# Mutating a nanobody against a CopG-like ribbon-helix-helix protein

The target was a CopG-like ribbon-helix-helix domain-containing protein from Cyanobacteriota. Its site was a mostly helical surface where hydrophobic side chains lay among charged ones.

Target sequence: MHELDGRGGTIGETSNRLQGMSDSERISVVLPTQAKKELEKLCDLEKRSISNFVYLLIQEAIDRAKASGKLKSTDI

Starting nanobody: QVQLQESGGGTVQPGGSLKLSCSAAPEDYYNLNRMGWFRQAPGQEREFVAGIYMVTVTTYYADSVKGRFTISRDNAMNAVYLQMNSVKAEDTAVYYCAASRDSGSGGGEESYDYWGQGTQVTVSS

Predicted starting complex, target first:
């Protein structure tokens, strides 16, 4: 991950010079304890990290919203 | 760049069955949002056949193949399959595997970022 987004002057260091993905942001989700335990088991069964598993679920939700017209597609 | 390898194409009689497969390297496969199949017959535009969302295993199909084709995934083999049953002459085409890591715009081919080279399916007597 690299942080190369227009870094003129280098007087300050970044806490990370990491910028792998352009325009990435984080969210936080609080889950009931049981839901988190079940999520962990699902991720293990699917050989995916929690982060990756949730990312893909969100992408599907967005895809389906675009397909139904609830969210605007960026097509020509 | 994700490389997709298709296999299973060939000649099949009308009413017969054929199974196509598409695989990716493990490090790519588990990051895919969805995979799917498209096909193109000579002189026609490429058309959607079937798709699958990789985590929920939600499947969807073109009307022309519903009830005859089934898409599935096999995480152990890092692959998705297209089981083609009750094939018809109009199923003759080059079949392309496609995949995407991100949300796209519906089910059209512009929603898929990675494409296989295609495998020929010929339905003939």

All structures and binding changes here were computed, not measured. Numbering is sequential along each chain rather than by an antibody scheme. Each round began from the parent, meaning the best design so far.

## CDR1, CDR2 and the far end of CDR3

Round 1 changed binder Asn33 to Tyr in CDR1 and Thr56 to Asp in CDR2. Asn33 had rested against target Gln59 and hydrogen-bonded to Asp63, while Thr56 had bonded to target Glu60. The pair was a large loss for predicted binding, and no reliable complex emerged. Tyrosine's bulk or aspartate's repulsion of Glu60 could have been responsible.

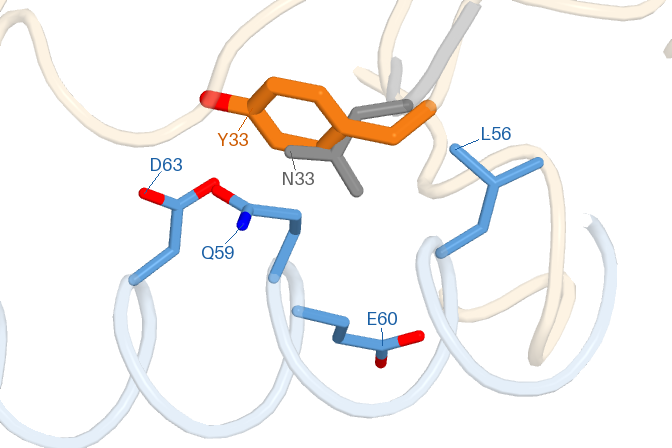
Asn33 to Tyr, laid onto the parent's pose, with the old side chain gray, the new one orange, and target Leu56, Gln59, Glu60 and Asp63 blue. In every panel, a dashed line is a polar contact in that particular model; some don't hold up in repeat predictions, and the text doesn't count them.

Round 2 changed Glu110 to Tyr and Asp113 to Arg, CDR3 positions without lasting target contact. Per the model, binding moved upward, and this became the parent. Neither new residue engaged the target steadily, although binder Arg34 gained packing against target Asp63, and binder Glu109 against target Ala67. Less negative charge may have suited the site's acidic stretch, but the contacts gave no direct explanation.

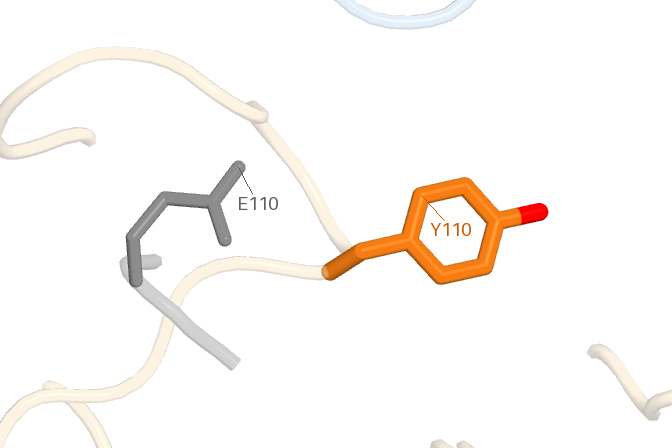
Glu110 to Tyr, with the old binder laid onto the new pose and no target residue close enough to draw.

## Loop contacts along the helical face

Round 3 changed Asn31 to Gln in CDR1 and Gly106 to Arg in CDR3. Asn31 had hydrogen-bonded to target Asn52, and Gly106 had bonded backbone to backbone with target Thr74. The variant was predicted to bind far worse. Gln31 only grazed the target, and Arg106 sat near target Arg64, so lost bonds and charge repulsion were plausible causes.

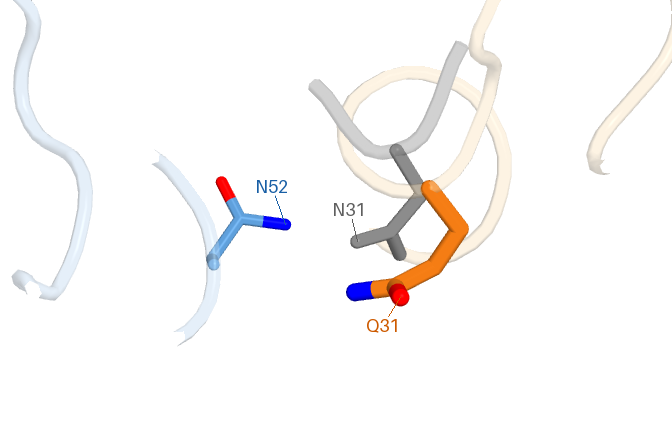
Asn31 to Gln beside target Asn52.

Round 4 changed CDR1 Leu32, which had brushed target Leu56, to Pro. With this mutation, modelled binding went down sharply, and the binder's placement became uncertain. Proline restricts the backbone and lacks an amide hydrogen, so it probably distorted the loop.

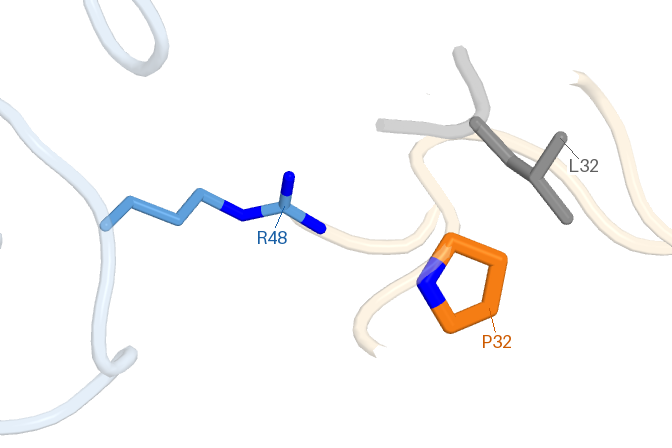
Leu32 to Pro beside target Arg48.

Round 5 changed Tyr53 to Arg, Thr58 to Arg and Glu109 to Pro. In CDR2, Tyr53 had lain across target Glu60, Asp63 and Arg64, with Thr58 at that patch's edge; Glu109 had met target Ala67. The combination was a large loss for computed binding and gave no dependable pose. Removing the ring or placing arginines near Arg64 may have hurt.

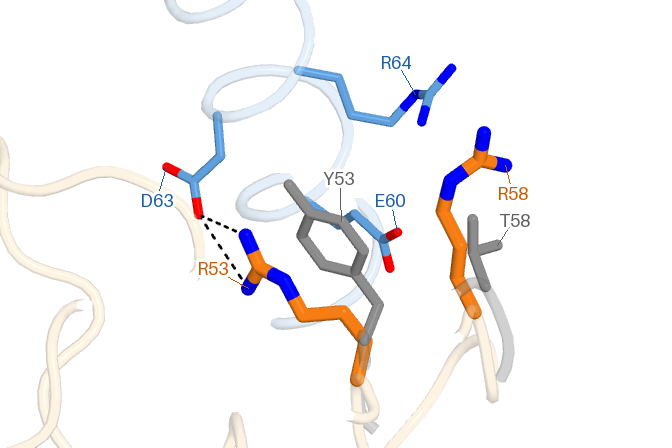
Tyr53 to Arg and Thr58 to Arg beside target Glu60, Asp63 and Arg64.

## The middle of CDR3, alongside CDR2

Round 6 changed Ser103 to Leu and Ser105 to Thr. Ser103 had touched target Ile62 and hydrogen-bonded to Gln59 through both backbone and side chain; Ser105 had skimmed target Thr74 and Ile76. Per the model, binding moved downward. Leu103 lay against Gln59 and Ile62 without those bonds, suggesting that packing did not compensate for them.

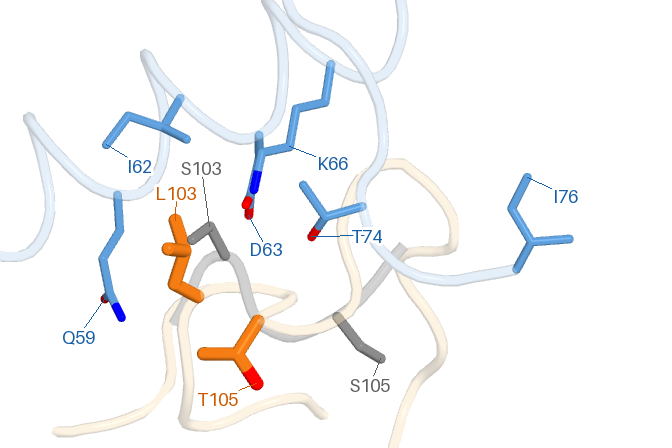
Ser103 to Leu and Ser105 to Thr with target Gln59, Ile62, Asp63, Lys66, Thr74 and Ile76.

Round 7 changed Met54 to Tyr and Gly104 to Tyr. Met54 had just reached target Arg48, and the Gly104 backbone had hydrogen-bonded to target Lys66. The variant was expected to bind far worse and could not be placed reliably. CDR3 may have needed a backbone shape that glycine adopts easily, though neither mutation was tried alone.

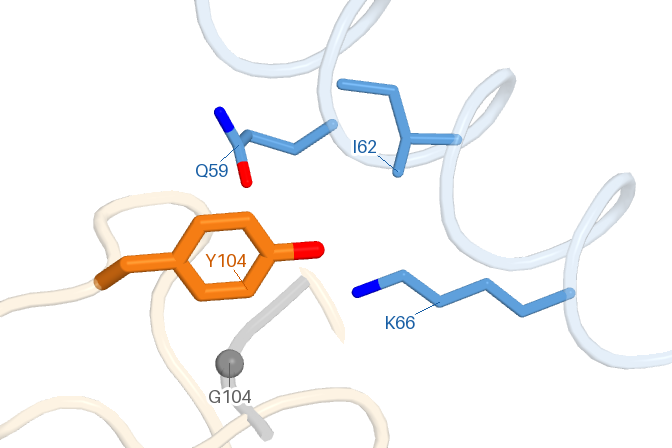
Gly104 to Tyr, laid onto the parent's pose, with target Gln59, Ile62 and Lys66.

Round 8 changed Tyr53 to His, Ser103 to Val and Glu109 to Leu. The old residues had contacted the target's Glu60 patch, Gln59 and Ala67, respectively. With these mutations, predicted binding went down steeply, leaving no trustworthy structure. The smaller ring and the missing serine hydroxyl were both suspects.

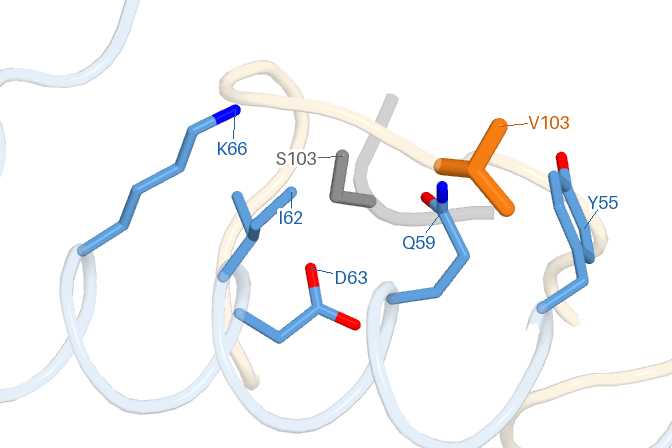
Ser103 to Val, laid onto the parent's pose, with target Tyr55, Gln59, Ile62, Asp63 and Lys66.

Round 9 changed Tyr53 to Asn, Ser103 to Thr and Gly106 to Trp, replacing partners of the target's Glu60 patch, Gln59 and Thr74. This was a large loss for modelled binding, with the complex unresolved. Threonine kept a hydroxyl, but its branching, the lost ring or tryptophan's bulk could each have interfered.

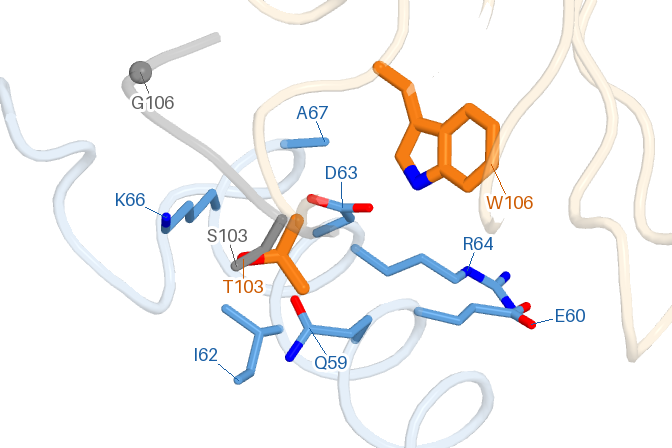
Ser103 to Thr and Gly106 to Trp, laid onto the parent's pose, with target residues including Gln59, Ile62, Asp63 and Lys66.

## Around target Leu56 and Gln59

Round 10 changed Asn33, which had contacted target Gln59 and bonded to Asp63, to Leu. Per the model, binding moved upward, and the mutation was carried forward. Leu33 nestled against target Leu56, Gln59 and Glu60, while binder Tyr53 picked up a hydrogen bond to Asp63. Leucine probably added nonpolar contact while the aspartate kept a polar partner.

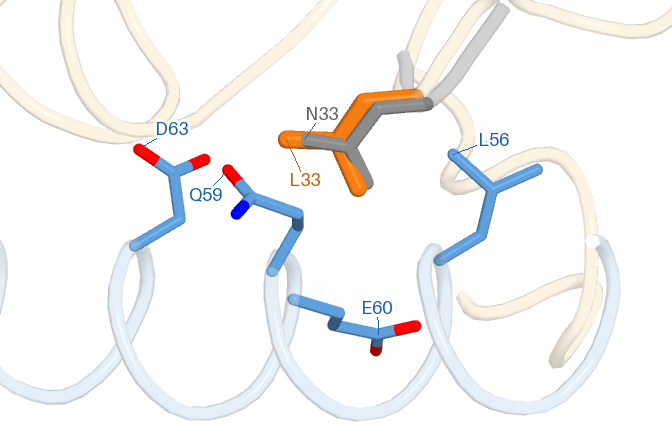
Asn33 to Leu among target Leu56, Gln59, Glu60 and Asp63.

Round 11 changed CDR3 Arg101, in faint contact with target Tyr55 and Leu56, to Leu. The variant was predicted to bind about the same and was not kept. Leu101 stayed equally marginal, apparently too distant to bury much surface.

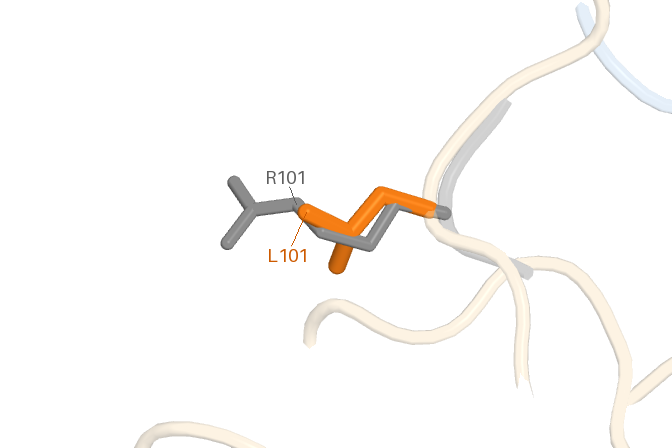
Arg101 to Leu, with no target residue close enough to draw.

Round 12 changed Leu33, seated against target Leu56, Gln59 and Glu60, to His. With histidine there, computed binding went down. His33 hydrogen-bonded to target Asp63 but lost the Glu60 contact, and binder Tyr53 lost its own Asp63 bond. As with asparagine, a polar bond here seemed worth less than leucine's fit.

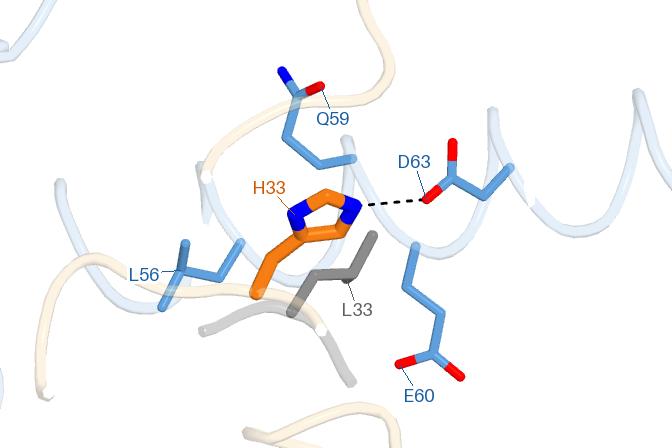
Leu33 to His among target Leu56, Gln59, Glu60 and Asp63.

## The charged patches at target Arg48 and Asp63

Round 13 changed Tyr30 to Phe, Arg101 to Glu and Glu109 to Val. In CDR1, Tyr30 had leaned on target Arg48, its backbone bonding to Arg48 and Asn52. Arg101 had been peripheral, and Glu109 had touched target Ala67. The set was a gain for predicted binding and became the parent.

Phe30 kept the tyrosine's contacts and also lay against target Lys47, while framework Asn75 gained a bond to the backbone of target Glu46. Glu101 and Val109 made little or no contact. A ring against the hydrocarbon stems of lysine and arginine may have helped, but no mutation was isolated.

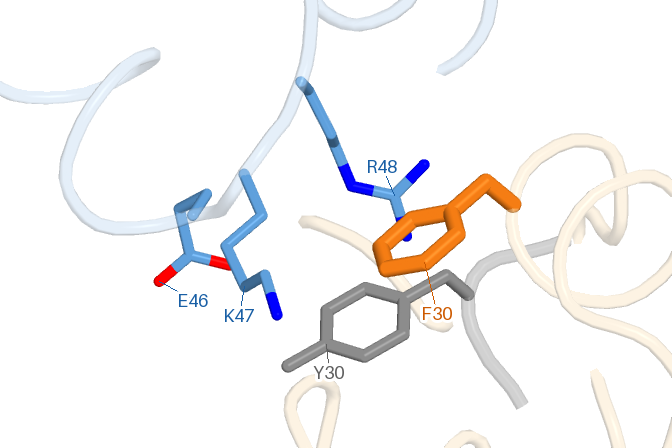
Tyr30 to Phe beside target Glu46, Lys47 and Arg48.

Round 14 changed Leu33 to His, Thr58 to Ser and Ser103 to Asp. Leu33 had lain along the target helix from Leu56 to Asp63, Thr58 had grazed target Glu60 and Arg64, and Ser103 had bonded to target Gln59. Per the model, binding moved far downward, with no credible pose. Histidine had already hurt alone, and Asp103 may have added repulsion from target Asp63.

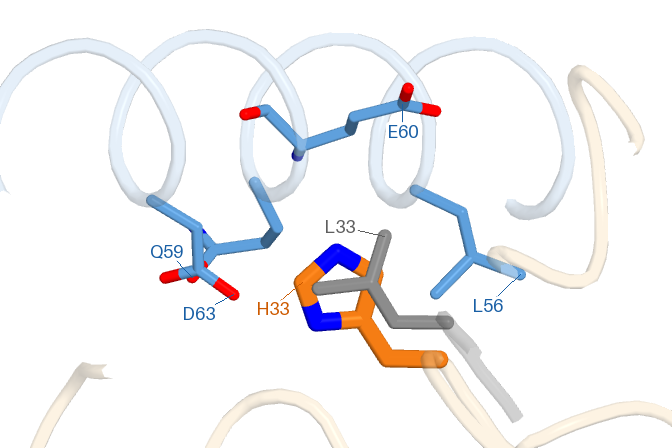
Leu33 to His with target Leu56, Gln59, Glu60 and Asp63.

Round 15 changed CDR1 Arg34, the salt-bridge partner of target Asp63, to Tyr. The variant was predicted to bind far worse, and its docking was uncertain. Neutral tyrosine cannot replace a charge pair, so this single mutation suggested that the bridge was an anchor.

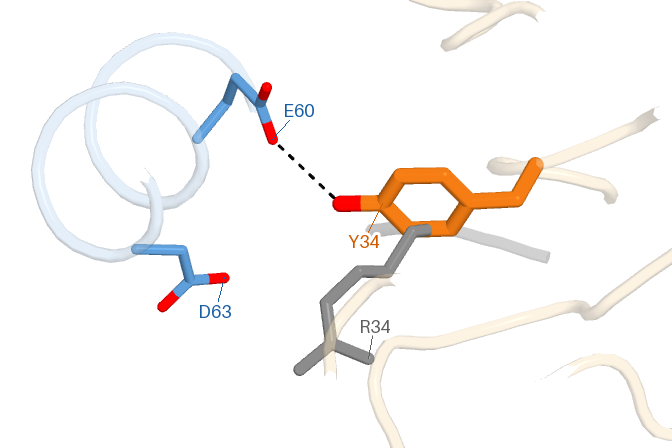
Arg34 to Tyr beside target Glu60 and Asp63.

Round 16 changed Thr58, at the fringe of target Glu60 and Arg64, to Ile. Modelled binding essentially stayed put, and so did the parent. Ile58 settled against Arg64 and the CDR2 backbone gained bonds to Glu60, but binder Ser103 lost its backbone bond to target Gln59. These effects may have cancelled.

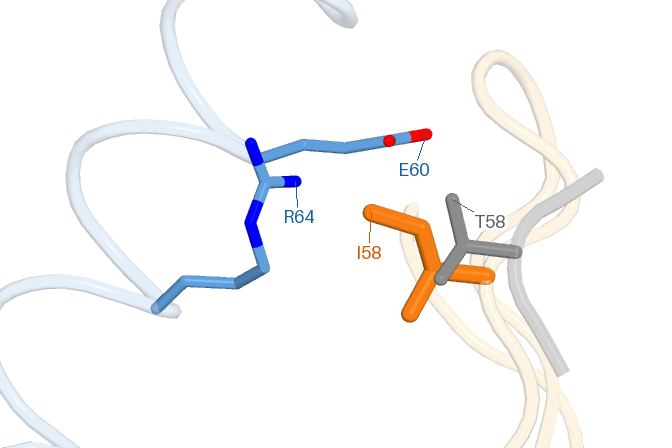
Thr58 to Ile beside target Glu60 and Arg64.

## The CDR1 ring and the CDR3 serines

Round 17 changed Phe30 to Trp, Ser103 to Ile and Ser105 to Thr. Phe30 had covered target Lys47 and Arg48, Ser103 had bonded to target Gln59, and the Ser105 backbone to target Ser73. This was a large loss for computed binding, and no convincing complex formed. All three replacements were bigger, so crowding was plausible.

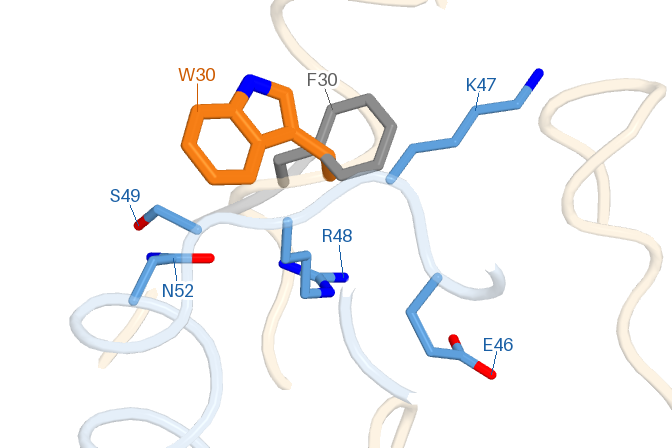
Phe30 to Trp with target Glu46, Lys47, Arg48, Ser49 and Asn52.

Round 18 changed Ser103, bonded to target Gln59 and tucked against Ile62 and Asp63, to His. Per the model, binding moved downward. His103 hydrogen-bonded to target Gln59 and Lys66, but the backbone bond to Gln59 disappeared. Serine's small size probably let the loop sit closer.

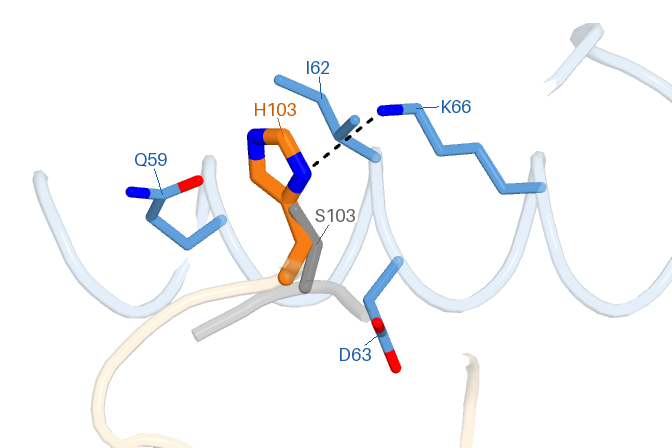
Ser103 to His among target Gln59, Ile62, Asp63 and Lys66.

## The whole interface

The best design came from round 13 and was predicted to bind far better than the start. It carried Tyr30 to Phe, Asn33 to Leu, Arg101 to Glu, Glu109 to Val, Glu110 to Tyr and Asp113 to Arg.

Final nanobody: QVQLQESGGGTVQPGGSLKLSCSAAPEDYFNLLRMGWFRQAPGQEREFVAGIYMVTVTTYYADSVKGRFTISRDNAMNAVYLQMNSVKAEDTAVYYCAASEDSGSGGGVYSYRYWGQGTQVTVSS

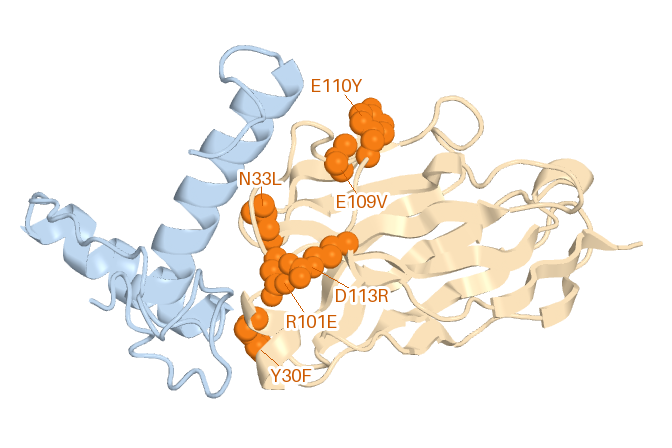
The final complex, with the target pale blue, the binder pale orange and the changed side chains as orange spheres.

Judged by single mutations, the predictions favored a binder with aliphatic Leu33 against the helix, positive Arg34 opposite target Asp63, and small, polar Ser103 beside target Gln59. Combined mutations pointed less firmly to aromatic Phe30 and Tyr53, and to glycines at 104 and 106. The favored interface also kept binder Val55 against target Phe53, Leu56 and Leu57, binder Thr56 bonded to target Glu60, and framework Arg73 and Asn75 paired with target Glu46.

Extra hydrophobicity at binder positions 58 or 101 brought no clear predicted benefit. The predictions favored avoiding proline at 32, histidine at 33, loss of the charge at 34, larger residues at 103 and, more tentatively, like charges facing target Glu60, Asp63 or Arg64.